# Fitting a helical minibinder to an acyl-CoA thioesterase

The surface this binder covered on a Campylobacterota acyl-CoA thioesterase ran from a helical region, mixing acidic and nonpolar side chains, across neighbouring strands to a lysine-rich loop. The 75-residue minibinder lay against it with two helices.

Target sequence: MNAYSYKFKVKSDDIDFNGHVHNVTYLSWMIEAATKHSEAVGFGYEQCIALGGTWVAKSHNIEYKKSVFKDDELEMKTWIEDIGKIMSVRRYVLTRPNDNAVVCEGKTEWVFVDNKKMRPMKIPQVIVDGFKTQH

Starting binder: SEHQREARRAFEPYRRVQNELMALKAEYRRLERRYAESGGNGELREELERLRRRLRRARHALVAATFRFQDAVFR

In silico complex, binder last:
Amino acid sequence: MNAYSYKFKVKSDDIDFNGHVHNVTYLSWMIEAATKHSEAVGFGYEQCIALGGTWVAKSHNIEYKKSVFKDDELEMKTWIEDIGKIMSVRRYVLTRPNDNAVVCEGKTEWVFVDNKKMRPMKIPQVIVDGFKTQH
Amino acid sequence: SEHQREARRAFEPYRRVQNELMALKAEYRRLERRYAESGGNGELREELERLRRRLRRARHALVAATFRFQDAVFR
Repeated sequence: MNAYSYKFKVKSDDIDFNGHVHNVTYLSWMIEAATKHSEAVGFGYEQCIALGGTWVAKSHNIEYKKSVFKDDELEMKTWIEDIGKIMSVRRYVLTRPNDNAVVCEGKTEWVFVDNKKMRPMKIPQVIVDGFKTQH
Repeated sequence: SEHQREARRAFEPYRRVQNELMALKAEYRRLERRYAESGGNGELREELERLRRRLRRARHALVAATFRFQDAVFR
């Protein structure tokens, strides 16, 4: 499936008192990447709610490869590695173009959950098709 | 069921945080346009910085709400 990419700069607010990016910040960057990609294919949060469901993360895995500092320009690349009946596996790679470093890698298992019953439901085909076909 | 009721209780704050974040993003985009149109007005730059901090806090709040909702759904 097609990857979604964008660049951003590390801000002072992303840095803890030790000069490191907060661990929670990496996760927030991953969630934002998933959001941006979903919006780009037309199935952001509101569109999924209208279709009767909400994506819920079942698990996250994050590997911190290299230190990241204030004012570093990073490139987020995210894609759907696998999409099944009720679940999708999303991958993330965060690079620093200046030195071609991979600084972080991530994985999220997303489950599509019925808004009323709060149980896994089949991912609507229009969403599946949206991620398989990118304009 | 008790599980379904617990998950719905976690869903409402999750929805609220999502809606708040969407509203903040829209506000940020409007302010960013004004800043660009002004040629870099200093007062608008300060407003953008304050809004960036609010966005960061809202994104972290979304992480927390996501974990509470996840916990309620998969427990």

All structures were predicted, and effects on binding were computed from them, not measured. Each trial changed the parent sequence, meaning the best design up to that point.

## Trial 1: L62E

Binder L62, on helix 2, only grazed target I31. Under L62E, predicted affinity fell sharply. The variant could not be placed reliably, perhaps because a carboxylate is costly to bury beside an isoleucine.

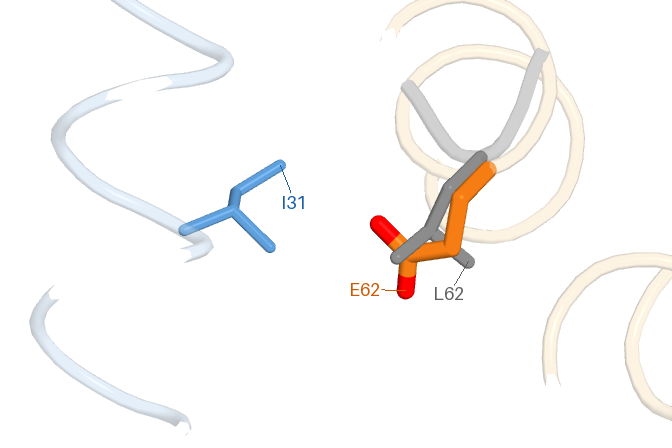
L62E near target I31, with the variant laid onto the parent's pose (old side chain gray, new one orange, target residues blue). Throughout, dashed lines are the polar contacts of just the one model drawn; the text goes by what most predictions agree on, which may be fewer bonds.

## Trial 2: Q18F, H60M and F67L

On helix 1, Q18 lay against target Y45. On helix 2, H60 touched target V24 and hydrogen-bonded to T25, while F67 rested on target L27. In this variant, modelled binding was about as strong as in the parent sequence. F18 added target T35, M60 kept only target V24, and L67 stayed on target L27. The extra packing may have offset the lost hydrogen bond.

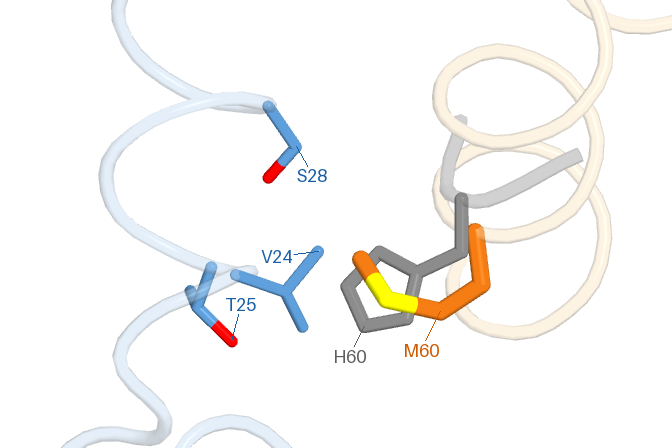
H60M beside target V24, T25 and S28.

## Trial 3: M22H, F69W and V73F

M22, on helix 1, contacted target Y45 and E46. Near the end of helix 2, F69 met target V56 and M118, and V73 met target V113. For this variant, computed affinity declined steeply, and no dependable pose emerged. Two larger side chains may have crowded the strands, although the polar histidine could also have contributed.

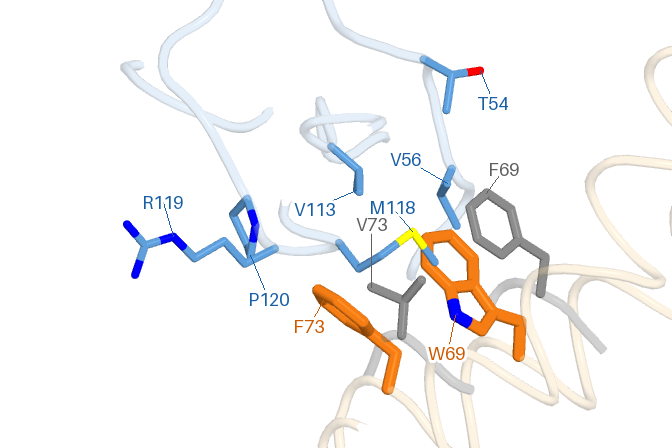
F69W and V73F near target V56, V113 and M118.

## Trial 4: Q70L and V73F

Q70 touched target A57 and hydrogen-bonded to the K58 backbone, a helical turn from where binder V73 met target V113. Under these changes, predicted affinity dropped a long way, leaving the binding mode uncertain. The recurrence of V73F suggested limited room there, but that change was never tested alone.

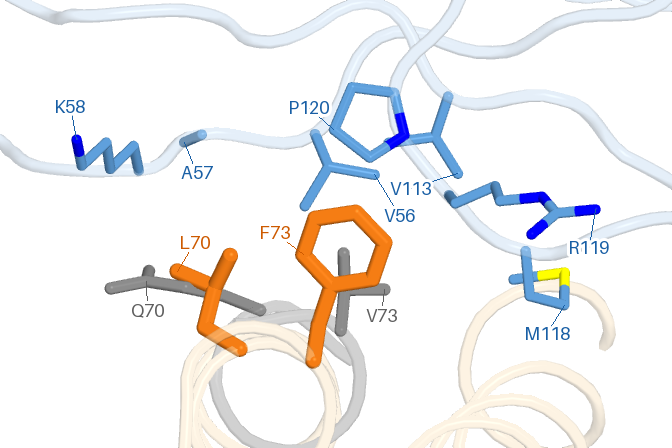
Q70L and V73F near target A57, K58 and V113.

## Trial 5: R59N

R59, on helix 2, formed a salt bridge with target E32. In the R59N variant, modelled binding was far weaker than in the parent sequence, with no convincing pose. Beyond losing the charge, asparagine may have been too short to reach the target, and it is a poor helix former.

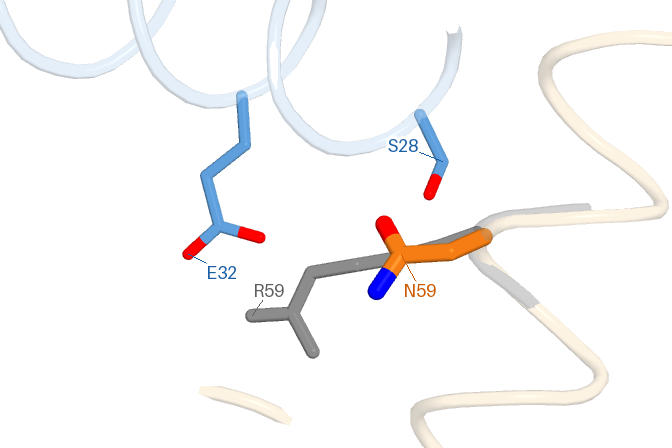
R59N beside target S28 and E32.

## Trial 6: H60L

Binder H60 leaned on target V24 and hydrogen-bonded to T25. For the H60L variant, predicted affinity improved, and it became the parent sequence. Leucine kept the valine contact without the hydrogen bond, suggesting that nonpolar packing was enough here. No new contact explained the gain.

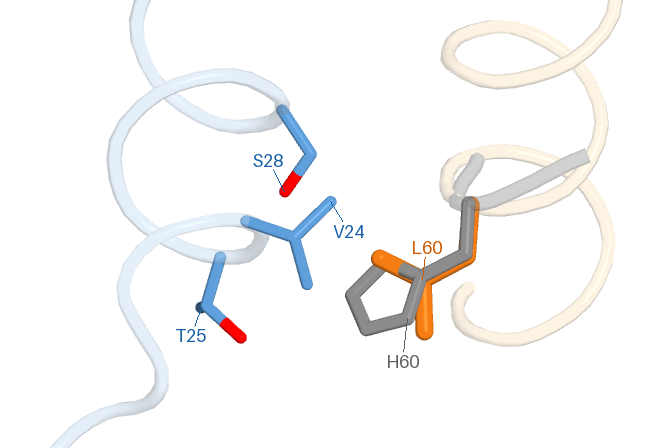
H60L beside target V24, T25 and S28.

## Trial 7: Q18F, L60Y and F69I

Q18 rested on target Y45, L60 on target V24, and F69 on target V56 and M118. Under these changes, computed affinity moved sharply downward.

The binder shifted. F18 moved to target I31 and T35, Y60 hydrogen-bonded to target H22, and I69 lost target M118, while binder M22 left target Y45 and E46. Two new rings and a smaller anchor at 69 may together have displaced the helices.

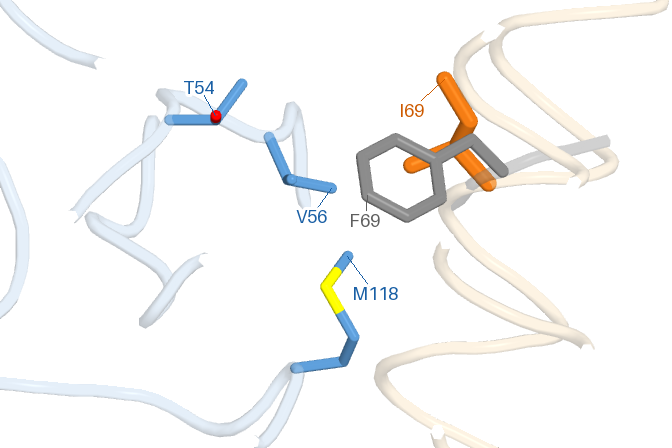
F69I near target T54, V56 and M118.

## Trial 8: Q18M and Q70K

Q18 contacted target Y45, and Q70 met target A57 and the K58 backbone. In this variant, predicted binding was stronger than in the parent sequence, so both changes were carried forward. M18 stayed on the tyrosine, while K70 gave up the backbone hydrogen bond and lay along target V56 and K58. Methionine suits an aromatic face, and lysine can pack through its long aliphatic stem, so either could have helped.

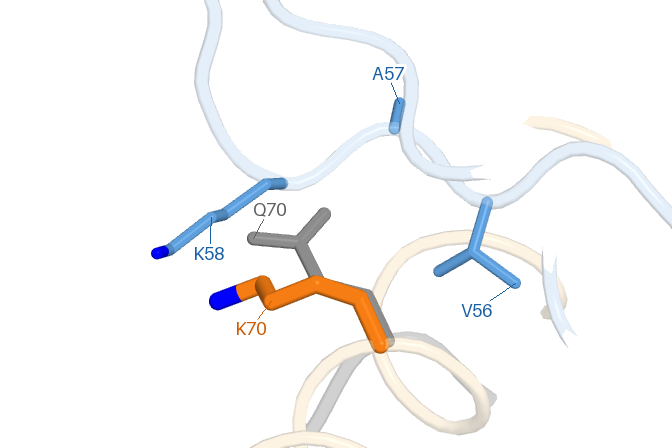
Q70K beside target V56, A57 and K58.

## Trial 9: L60I and K70I

L60 covered target V24, and K70 ran along target V56 and K58. For this variant, modelled affinity declined severely, and the complex could not be predicted with confidence. Isoleucine branches close to the backbone and may have fitted poorly at either helical site.

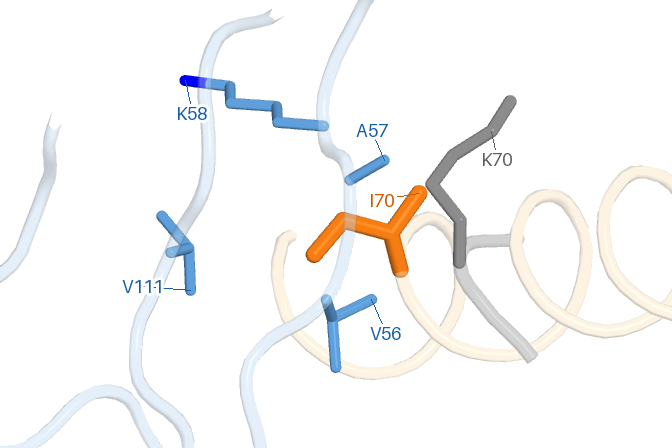
K70I near target V56, A57, K58 and V111.

## Trial 10: K25H and V63I

K25, on helix 1, formed a salt bridge with target E32, while V63, on helix 2, sat against target L27 and S28. Under this pair, predicted affinity moved downward. H25 touched target T35 and hydrogen-bonded to E39, and I63 traded target S28 for I31. Binder R29 also gained a salt bridge to target E39, but the additions apparently did not repay the lost pairing with target E32 and reduced packing at binder M22 and K70.

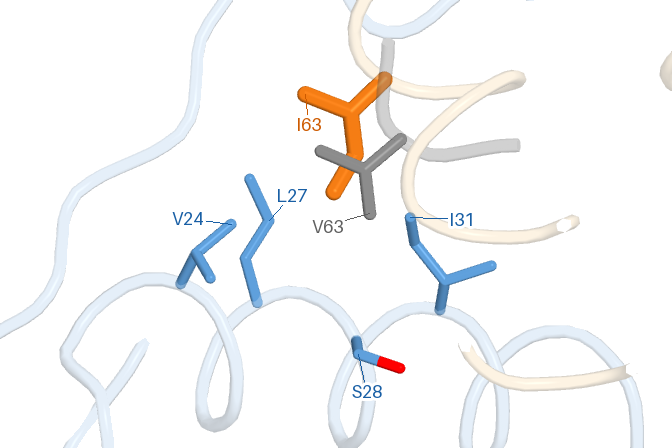
V63I among target V24, L27, S28 and I31.

## Trial 11: Q4M, F11T and R59Y

Early in helix 1, Q4 touched target K117 and F11 covered target T54 and M118; R59 paired with target E32. In this variant, computed binding was much weaker than in the parent sequence. There was no trustworthy pose to inspect. Removing the F11 ring plausibly cost nonpolar packing, but the other changes could have mattered as much.

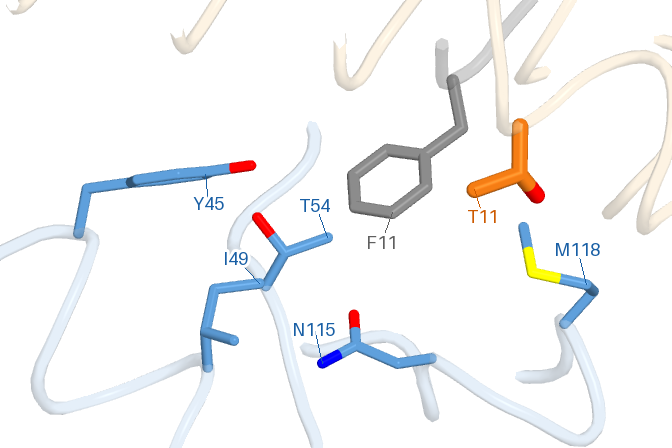
F11T near target I49, T54, N115 and M118.

## Trial 12: Y14Q and R59Q

Y14, on helix 1, lay against target T54, and R59 was salt-bridged to target E32. For this variant, predicted affinity held roughly steady. Q14 made no persistent contact and Q59 only brushed target E32, but binder F11, R15 and F69 picked up target I49, Y45 and T54, respectively. The salt bridge thus appeared dispensable in this setting, perhaps because packing compensated and glutamine suits a helix better than asparagine.

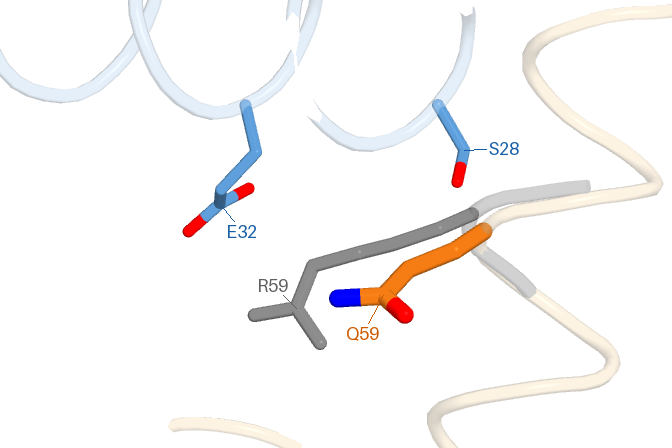
R59Q beside target S28 and E32.

## Trial 13: R8S, M18F and F74Y

R8, on helix 1, hydrogen-bonded to the target K116 backbone and touched M118. M18 met target Y45, and F74, at the end of helix 2, met target V56, K58 and V111. Under these changes, modelled affinity fell.

S8 scarcely reached the loop. F18 kept target Y45, but binder M22 lost both that residue and target E46. Y74 added a hydrogen bond to the target V56 backbone, which seemingly could not offset the losses along helix 1.

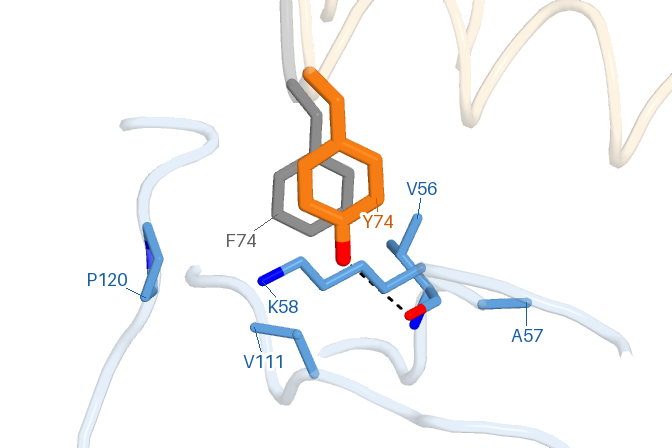
F74Y near target V56, A57, K58 and V111.

## Trial 14: A7W

The methyl group of A7, on helix 1, sat against target M118. In the A7W variant, predicted binding was far weaker than in the parent sequence. Tryptophan reached target I49, N115 and M118, but the pose moved: binder Q4 left target K117, and R8 lost its hydrogen bond to target K116. The indole probably wedged the helix away from that part of the loop.

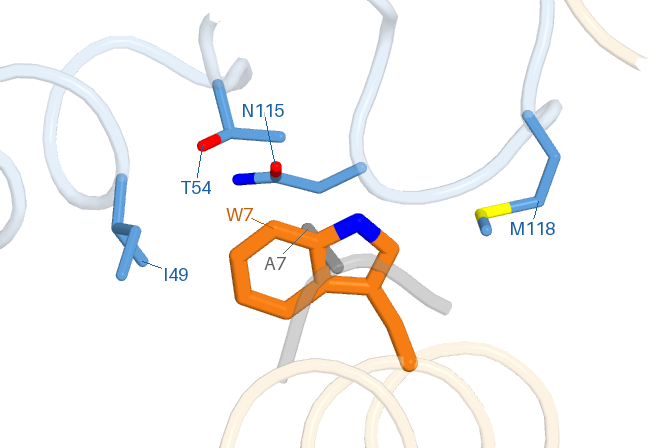
A7W near target I49, N115 and M118, with the old binder laid onto the new pose.

## Trial 15: R56T, R57K and L60H

On helix 2, R56 touched target D13 and formed a salt bridge with D14, R57 had no lasting partner, and L60 met target V24. For this variant, computed affinity was essentially unchanged. T56 retained only target D13, while H60 regained the hydrogen bond to target T25. One polar interaction may have stood in for another.

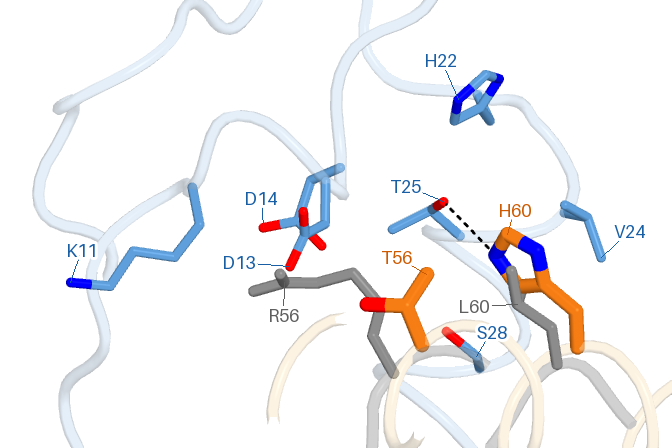
R56T and L60H near target D13, D14, V24 and T25.

## Trial 16: F11Y

The F11 ring rested on target T54 and M118. Under F11Y, predicted affinity moved downward. Tyrosine kept both contacts and added hydrogen bonds to target T54 and N115, so the contacts did not explain the loss. Stripping water from the hydroxyl may have cost more than those bonds returned.

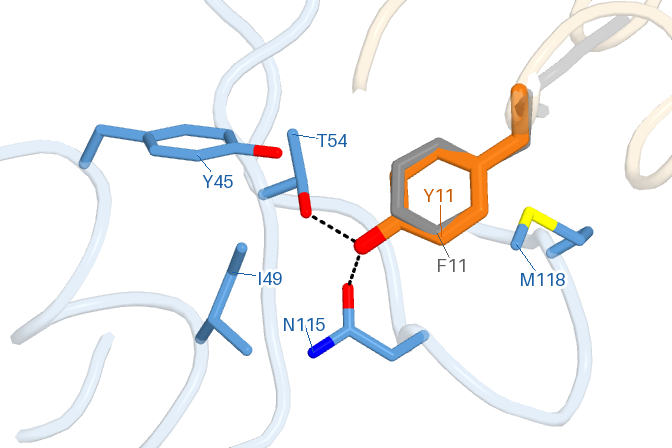
F11Y near target T54, N115 and M118.

## Trial 17: R8Q, R15K and T66S

R8 engaged the target K116 backbone and M118. R15, on helix 1, only skimmed target Y45, as T66, on helix 2, did target A57. In this variant, modelled binding was stronger than in the parent sequence, and all three changes were kept.

Q8 hydrogen-bonded to the backbones of both target N115 and K116 while staying on M118. K15 still skimmed target Y45, and S66 brushed target I31. A neutral amide may suit this lysine-rich loop better than arginine, although its contribution was not isolated.

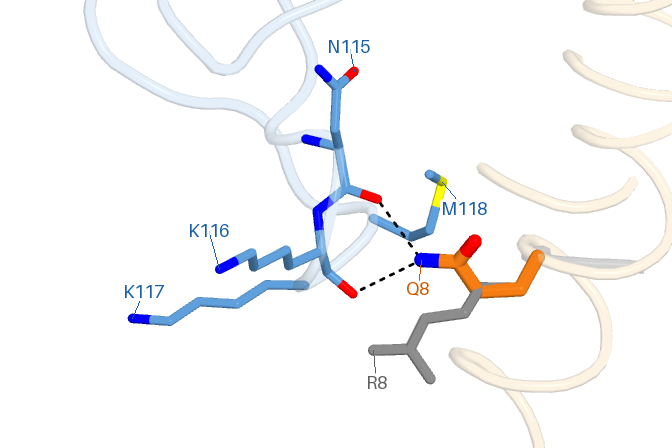
R8Q beside target N115, K116, K117 and M118.

## Trial 18: L60H

L60 again had target V24 as its partner. For the L60H variant, predicted affinity held about steady, and leucine stayed. Histidine restored the hydrogen bond to target T25, while binder R56 exchanged its salt bridge with target D14 for a hydrogen bond to target H22. Leucine's earlier advantage therefore seemed to depend on the surrounding sequence.

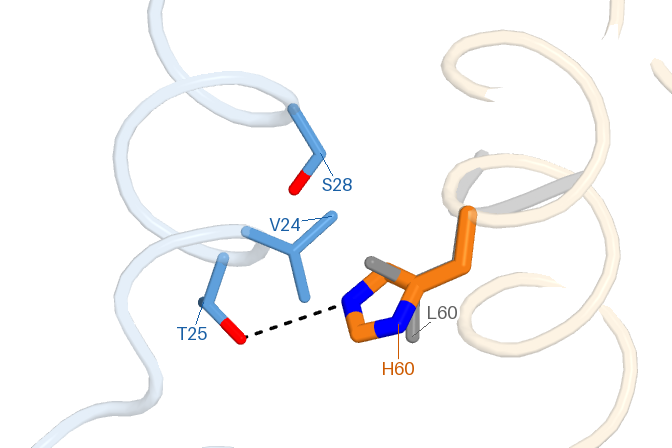
L60H beside target V24, T25 and S28.

## Trial 19: E43G

E43, on helix 2, made no sustained contact with the target. Under E43G, computed affinity hardly moved, and the change was not kept. Glycine made none either, as expected for a position away from the interface.

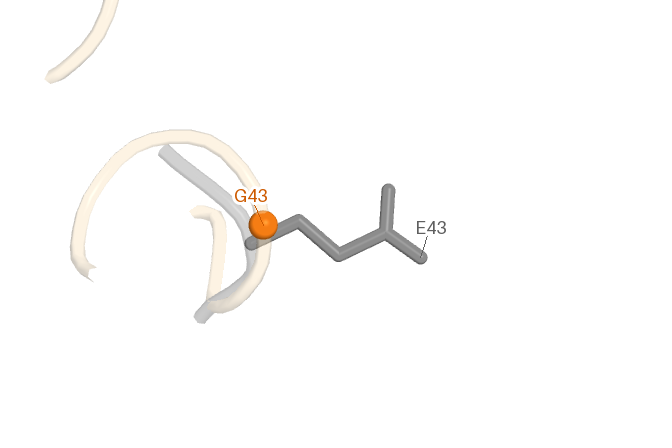
E43G, with no target residue near enough to draw.

## The resulting design

The best design came from trial 17 and carried R8Q, R15K, Q18M, H60L, T66S and Q70K. It was predicted to bind far better than the starting binder, through a confidently modelled interface.

Final binder: SEHQREAQRAFEPYKRVMNELMALKAEYRRLERRYAESGGNGELREELERLRRRLRRARLALVAASFRFKDAVFR

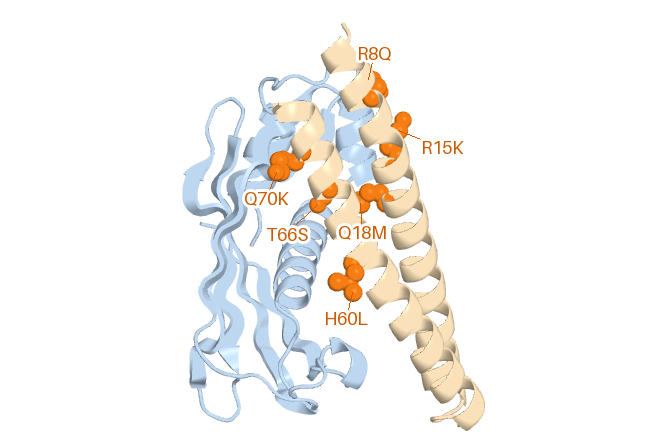
The final complex, with the target pale blue, the binder pale orange and side chains that differ from the start as orange spheres.

## What this target wants from a binder

At the target loop, the predictions favored a small residue at binder position 7, phenylalanine at 11, and glutamines at 4 and 8 to bond with the backbone. Further along helix 1, the best design laid flexible methionines at 18 and 22 against target Y45.

Across the target helices, the favored arrangement put leucine or histidine at binder position 60 over target V24, with nonpolar V63 and F67 against target L27. Binder K25 and R59 paired with target E32, and R52 and R56 with target D13 and D14, although the charges at 56 and 59 could each be lost in some combinations. On the strands, the predictions favored binder F69, V73 and F74 over the nonpolar patch formed by target V56, V111 and V113, with the long side chain of binder K70 alongside.

The models argued most directly against tryptophan at binder position 7, tyrosine at 11, asparagine at 59 and glutamate at 62. Phenylalanine at 73 and leucine or isoleucine at 70 were suspect, but only from combined changes. Extra hydrogen bonds or bulk were no guarantee of better predicted binding, especially when they disturbed contacts the two helices already made.